Client: The target is a PCRF domain-containing protein from Nitrospirota.

Target sequence: MTNEDNVASELLGEITTLLNRFPKVLEHRAAEIEATGKDPELASKLAKGADAMRDSGNLYITWARHFAGLSEGTSDAADDEDESGTFDV

Starting minibinder: SSVRELIEKAEELVEELLESGDENVVVKVNALVAVLLVKLIEEAGVSPKARKEFKKILMKINKAKYKQFKDDDEEDIDFEEIFEEFLKEI

Modelled complex:
């Protein structure tokens, strides 16, 4: 293993974090819009999109890991989610 | 790393799309993530040929998952065009 493998693994982890966050952001925005009643089509599209993104994201990450030579099928992104609240941007 | 810079830019763009109420935000966010992953394997030293195969796989996954949105009232958003646009600009 090289430093390049460590860097690629770290970056993949960061993108995995985005893939876990973006569906939640879309769902949150959908709920905000739904509460206003002003654009129900957009709210529905965002909520459905969050679900689709979760499905596609898992596949995207699996294939990206394979192509980057990080043949490690055990990345459990859920562990980092529990601690995201302590990481201030 | 340039991928980290792209990750930050991607987050800003998602916020802008959501604020503007862009109707294509889902397709654009999907394309953005796909571009980030292509850039990641590029930085990992993956060959141009292998990167091309990876892009094909991403397109296939997107088409399969986008079938759920394909009905009379929803447009078939051209993910490939948006993806290629982002790839050029980012």

Consultant: The structures and binding effects discussed here are all computed predictions, not measurements.

Client: Would changing the binder by Ile41Met/Lys65Ser help or hurt the interaction?

Consultant: Neither, as predicted, so the starting design remains the reference. Both positions are helical. Met41 reaches beyond the target's Phe67 to Ala64 and Ala68, while the short Ser65 loses lysine's packing against the target's Asp55 and Ser56. Gain and loss may cancel.

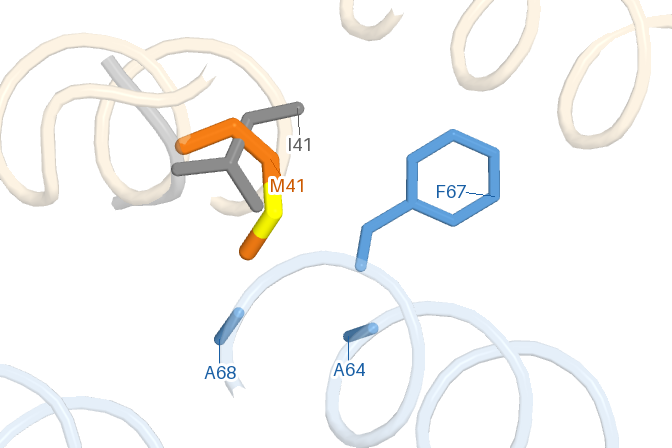
Ile41Met near target Ala64, Phe67 and Ala68, with the old side chain gray, the new one orange and target residues blue. Here and below, any dashes link polar atoms that lie close in one sampled model; a bond that most other predictions lack is treated as absent in the text.

Client: Does Glu23Leu/Val33Ile make a better or a worse binder?

Consultant: Neither; it is modelled as comparable. In a binder loop, Leu23 trades a backbone hydrogen bond to the target's Lys45 for packing on Lys45 and Leu46. In the second helix, Ile33 keeps the target's Leu19 but exchanges Phe22 for Leu18, one hydrophobic partner for another.

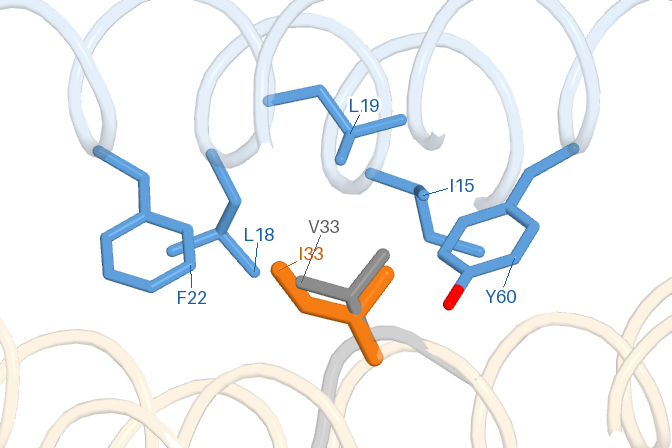
Val33Ile among target Ile15, Leu18, Leu19, Phe22 and Tyr60.

Client: Is Ala50Ile/Phe79Ile likely to make the binder stickier?

Consultant: No, likely far less sticky. Ile50, in the third helix, meets the target's Phe67 just as alanine does, and position 79, in the fourth, loses a faint contact with the target's Tyr60. That explains little; crowding at 50 or poorer packing within the binder are possibilities.

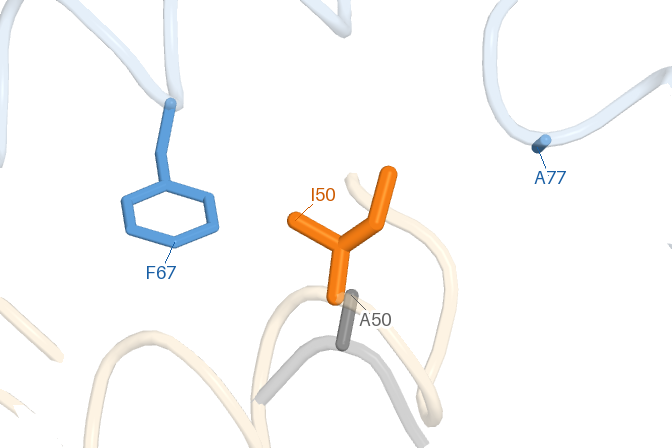
Ala50Ile beside target Phe67 and Ala77.

Client: Does Ala50Phe/Phe54Ile help or hurt?

Consultant: It hurts badly in the prediction. The binder's Phe54 lies against the target's Trp63, Ala64 and Phe67, whereas isoleucine retains only Phe67. Phe50 finds no new partner, and the binder's Glu53 loses Phe67. Moving the ring along the helix apparently cannot replace the original aromatic packing.

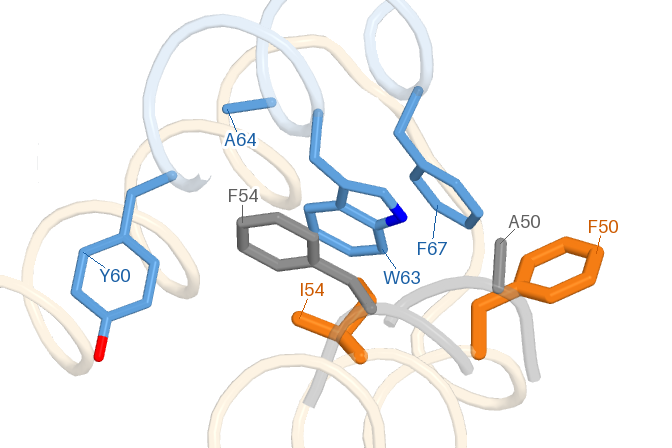
Phe54Ile and Ala50Phe with target Tyr60, Trp63, Ala64 and Phe67.

Client: Would Leu37Glu/Val46Leu help or hurt the interaction?

Consultant: Hurt, by a large predicted margin. The binder's Leu37 sits among the target's Ile15, Tyr60 and Ala64; glutamate keeps only Tyr60, adding a backbone hydrogen bond. Loop residue Leu46 gains packing on the target's Phe67 and Ala68, but the binder shifts. A charge in this hydrophobic patch is the likely problem.

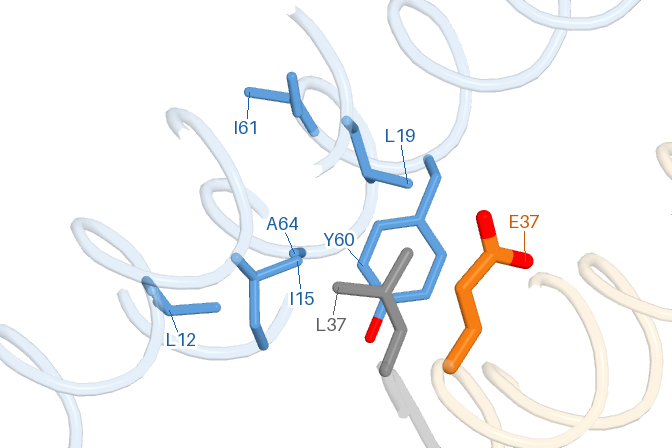
Leu37Glu among target Leu12, Ile15, Leu19, Tyr60, Ile61 and Ala64.

Client: Is the binder better or worse with Glu11Phe/Glu53His?

Consultant: Worse, by prediction. Phe11, in the first helix, keeps the target's Leu18 and Phe22 and adds Arg21, while His53 still meets the target's Phe67. The contacts don't explain the decline, though removing two negative charges could matter.

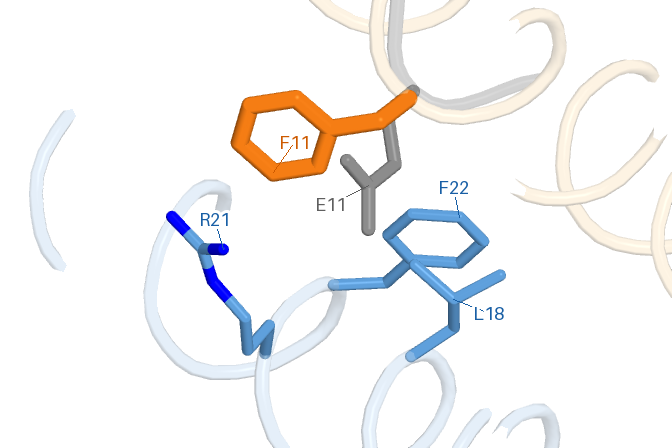
Glu11Phe beside target Leu18, Arg21 and Phe22.

Client: Is Leu36Tyr/Lys65His likely to make it stickier?

Consultant: No, likely much less sticky. Tyr36 still touches the target's Ile15, and His65 its Asp55 and Ser56. With the same partners, the cause is unclear; rigid rings may fit less well than the more flexible originals.

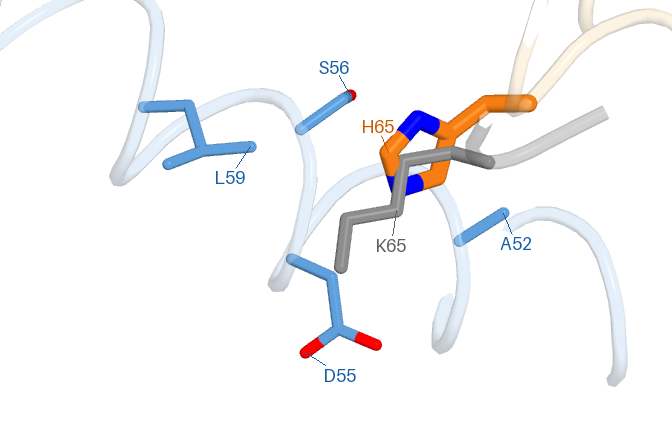
Lys65His near target Ala52, Asp55, Ser56 and Leu59.

Client: Does Ser1Phe/Ala50Tyr help or hurt?

Consultant: It is expected to hurt. The binder's first residue makes no lasting target contact either way, and Tyr50 meets only the target's Phe67. Every enlargement at 50 so far accompanies a decline, which suggests limited room, although none comes alone.

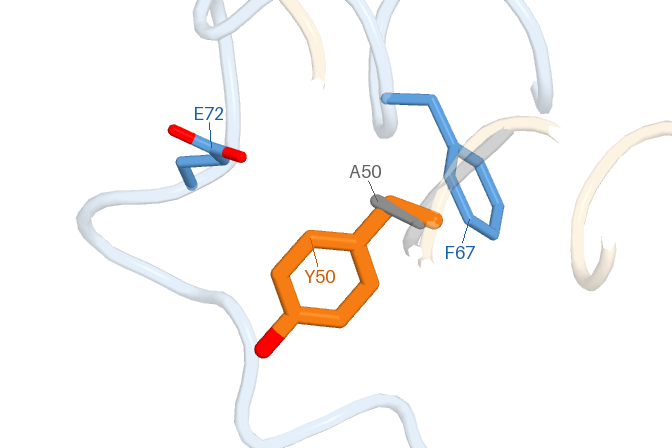
Ala50Tyr beside target Phe67 and Glu72.

Client: Would Val3Pro/Arg4Phe help or hurt the interaction?

Consultant: Neither, in the model. At the start of the first helix, Pro3 keeps valine's contact with the target's Leu11. Phe4 gives up salt bridges to the target's Glu10 and Glu14 but packs against both, plus Val7 and Leu11. Those charge pairs seem replaceable.

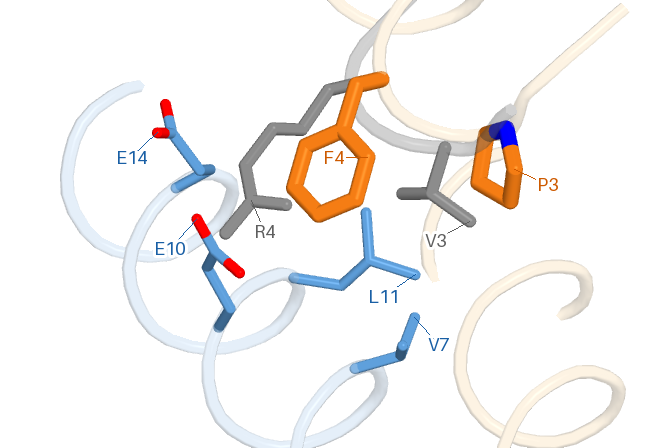
Arg4Phe and Val3Pro with target Val7, Glu10, Leu11 and Glu14.

Client: Does Gly21Ala/Asn62Arg give a better or a worse binder?

Consultant: A worse one, as computed. Ala21 only grazes the target's Arg29 and Leu42, and Arg62, like asparagine, only grazes its Tyr60. Such marginal contacts explain little; the binder's loop may need glycine's backbone freedom at 21.

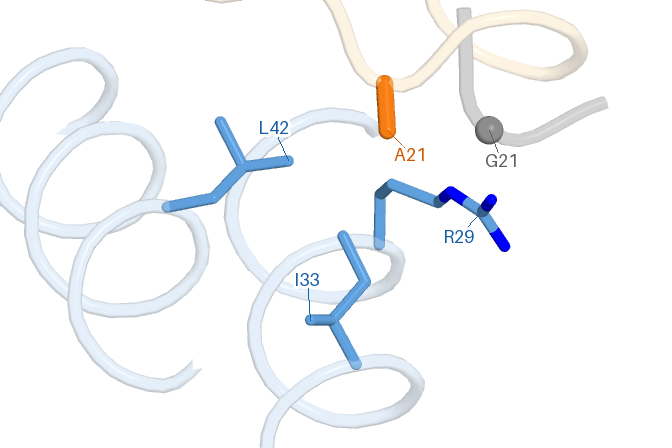
Gly21Ala near target Arg29, Ile33 and Leu42.

Client: Should Leu37Ile/Asn62Val make the binder stickier?

Consultant: No, it is predicted to be far less sticky. Val62 gains packing on the target's Tyr60, but Ile37 loses the target's Ala64 and the binder's Ile41 loses Phe67. Isoleucine branches nearer the backbone than leucine, so shape may matter at 37 as well as hydrophobicity.

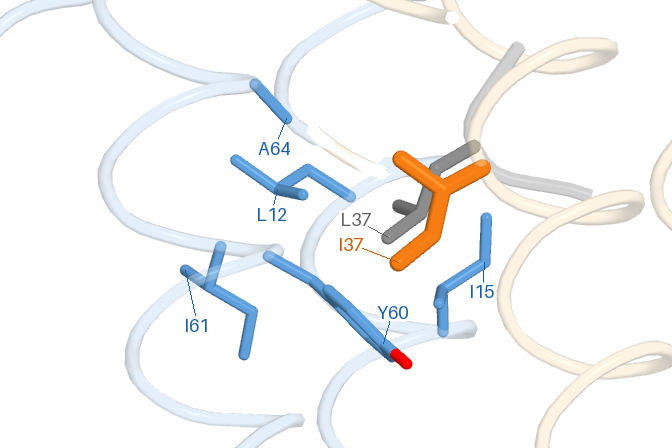
Leu37Ile among target Leu12, Ile15, Tyr60, Ile61 and Ala64.

Client: Does Leu36Glu/Ile41Phe help or hurt?

Consultant: It hurts predicted binding severely. Glu36 loses leucine's contact with the target's Ile15. Phe41 adds the target's Leu11 and Ala64, but the binder moves and its first helix changes partners. Either the new charge or the bulky ring could be displacing it.

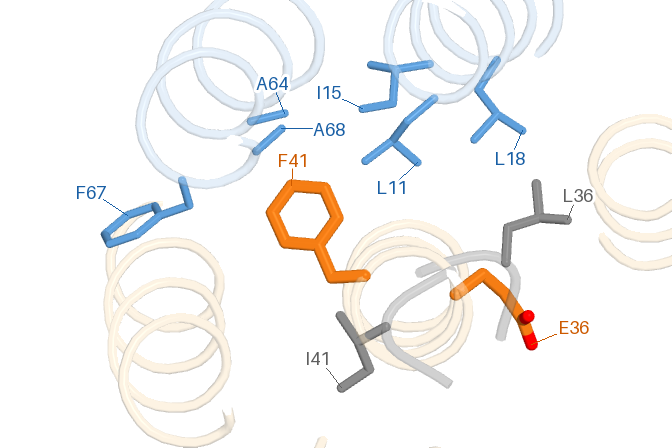
Ile41Phe and Leu36Glu with target Leu11, Ile15, Leu18, Ala64, Phe67 and Ala68.

Client: Would Ile57Ala/Ile61Val help or hurt the interaction?

Consultant: Hurt, and heavily, the prediction says. Both shorten side chains on the third helix. Ala57 keeps the target's Trp63 but loses Phe67; Val61 keeps the target's Tyr60 and gains Trp63, but loses Ser56 and Leu59. Together they may leave this face underfilled.

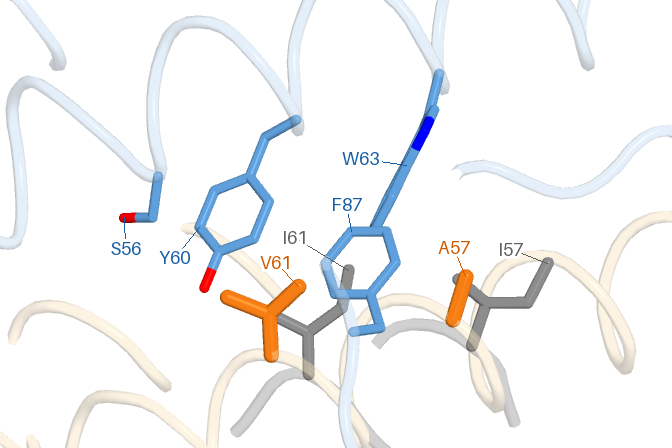
Ile61Val and Ile57Ala with target Ser56, Tyr60, Trp63 and Phe87.

Client: Is the binder better or worse with Ile41Val/Ala50Ser?

Consultant: Neither; its modelled binding stays comparable. Val41 largely withdraws from the target's Phe67, while Ser50 maintains contact with that ring. Close packing at 41 looks dispensable, and the tolerated serine fits a preference for small residues at 50.

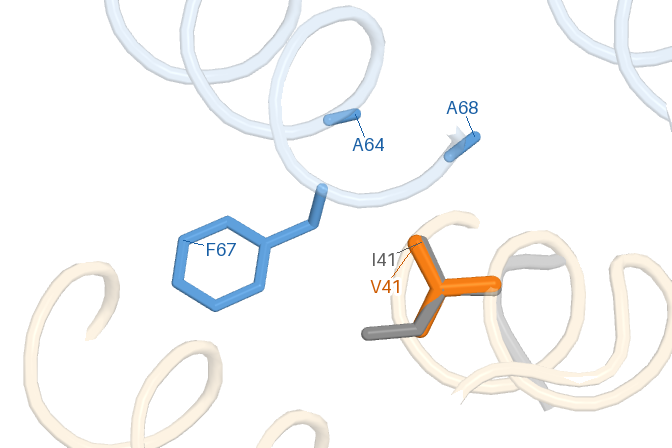
Ile41Val near target Ala64, Phe67 and Ala68.

Client: Is Glu15Asp/Leu40Tyr likely to make it stickier?

Consultant: Yes, likely stickier, and this variant becomes the reference. The binder's position 15 has no lasting target contact before or after. Tyr40 keeps the target's Leu11 and Leu12, loses Ile15 and gains Ala8, Ala64 and Ala68. Those small alanines seem to leave room for a ring bridging two target helices. That probably supplies the gain, even as the binder's Arg4 loses its salt bridges, though the change is not isolated.

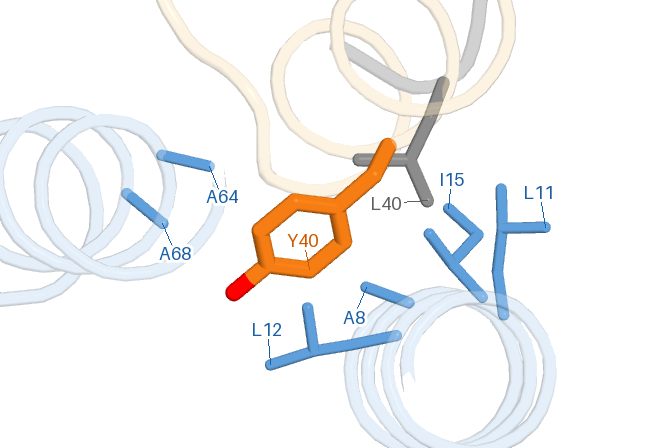
Leu40Tyr among target Ala8, Leu11, Leu12, Ile15, Ala64 and Ala68.

Client: Does Tyr40Trp/Phe54Ile help or hurt?

Consultant: It hurts greatly in the model, compared with the new reference. Trp40 keeps tyrosine's partners, adding the target's Ile15 and a hydrogen bond to its Ala8 backbone. Ile54 retains phenylalanine's partners, but the binder's Leu6 and Glu43 lose the target's Leu11 and Val7, respectively. Tryptophan may be too large, yet Phe54Ile is also in an earlier steep decline, so either could be responsible.

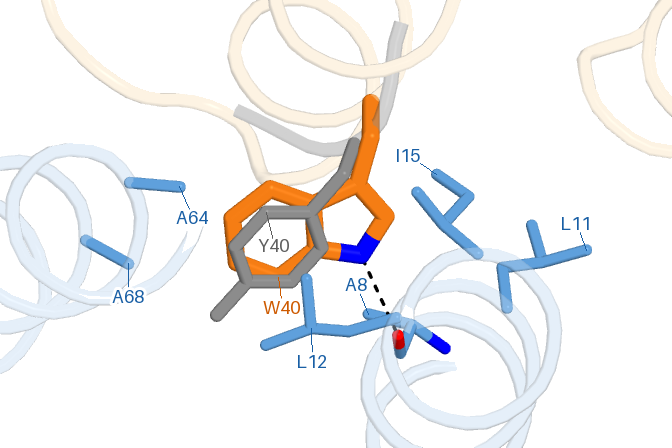
Tyr40Trp among target Ala8, Leu11, Leu12, Ile15, Ala64 and Ala68.

Client: Would Val25Leu/Glu43Gln help or hurt the interaction?

Consultant: Neither is predicted, and the reference stands. At opposite ends of the second helix, Leu25 adds the target's Leu26 to an existing Leu46 contact, and Gln43 packs on the target's Val7 and Ala8 as glutamate does. The charge at 43 appears unnecessary.

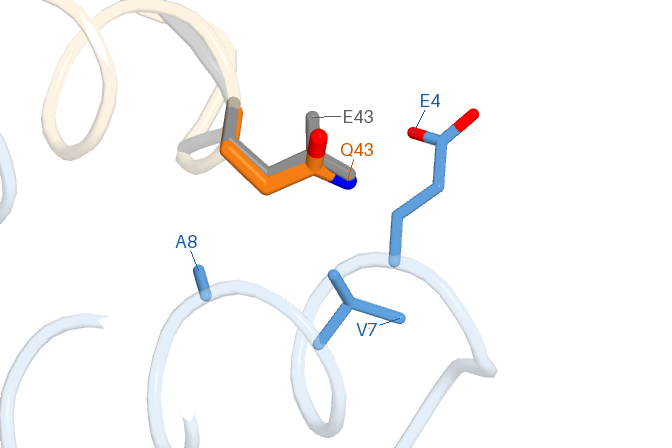
Glu43Gln beside target Glu4, Val7 and Ala8.

Client: Does Ile57Arg/Leu58Ala make a better or a worse binder?

Consultant: A better one by prediction, so it becomes the reference. Arg57 keeps the target's Trp63 but loses Phe67, and Ala58 nearly leaves the target's Tyr60. Elsewhere, the binder's Leu37 gains the target's Ala64, its Leu18 gains Leu26, and its Tyr66 hydrogen-bonds to the target's Ala52 backbone. Less bulk at 58 may let the helices settle, and arginine can cover a tryptophan ring as alanine cannot, but neither change can claim the credit alone.

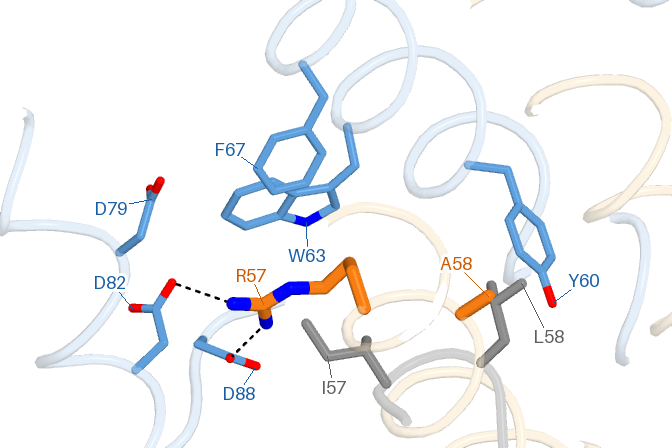
Ile57Arg and Leu58Ala with target Tyr60, Trp63, Phe67, Asp79, Asp82 and Asp88.

Client: Is Gly21Ile/Val29Thr likely to make the binder stickier?

Consultant: No, likely less sticky. Ile21 gains packing on the target's Leu42, and Thr29 keeps the target's Phe22 and Met53, but the binder's Leu18 loses the target's Leu26 and Leu46. Replacing the loop glycine may again impose strain, or threonine's hydroxyl may suit its hydrophobic neighbors poorly.

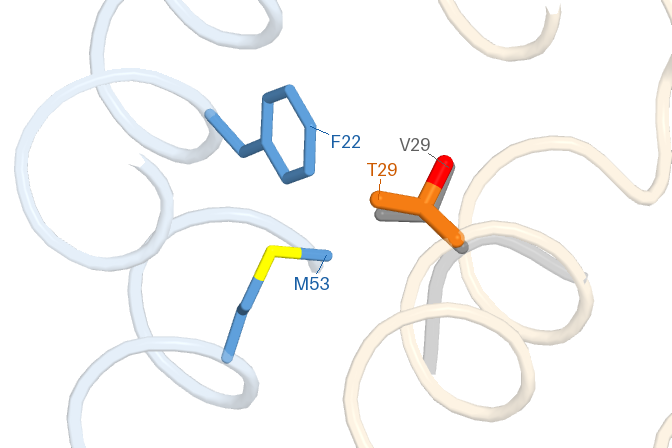
Val29Thr beside target Phe22 and Met53.

Client: Which design comes out best overall?

Consultant: The one carrying Glu15Asp/Leu40Tyr/Ile57Arg/Leu58Ala. It is predicted to bind better than the starting design, with a confidently modelled interface.

Final sequence: SSVRELIEKAEELVDELLESGDENVVVKVNALVAVLLVKYIEEAGVSPKARKEFKKRAMKINKAKYKQFKDDDEEDIDFEEIFEEFLKEI

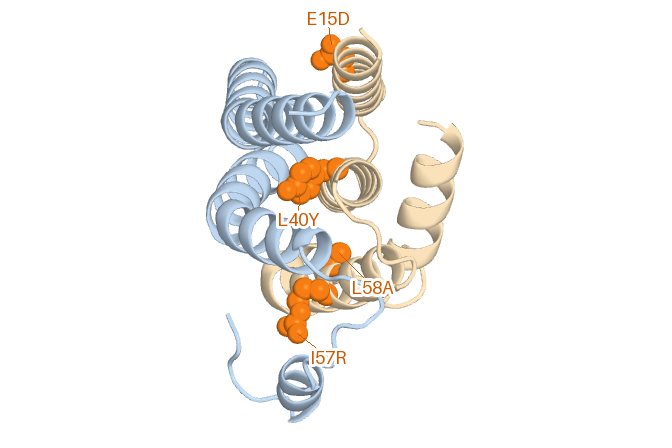
The whole final complex, with the target pale blue, the binder pale orange and side chains that differ from the start as orange spheres.

Client: What does this target want from a binder?

Consultant: The predictions favor well-fitted hydrophobic packing across its helices, though paired changes make each preference an inference. On the binder's second helix, that means valine at 29 against the target's Phe22 and Met53, leucines at 36 and 37 against its Ile15, and tyrosine at 40 spanning its Ala8, Leu11, Leu12, Ala64 and Ala68.

On the third helix, they favor a small residue at 50, phenylalanine at 54 and isoleucine at 61, along the target's face from Leu59 to Phe67. Arginine at 57, against the target's Trp63, does well together with alanine at 58. Binder positions 3, 4, 23, 25 and 43 appear more forgiving.

The predictions argue against negative charge at binder positions 36 and 37, bulk at 50, isoleucine at 54, shortening 57 and 61 together, and replacing the loop glycine at 21.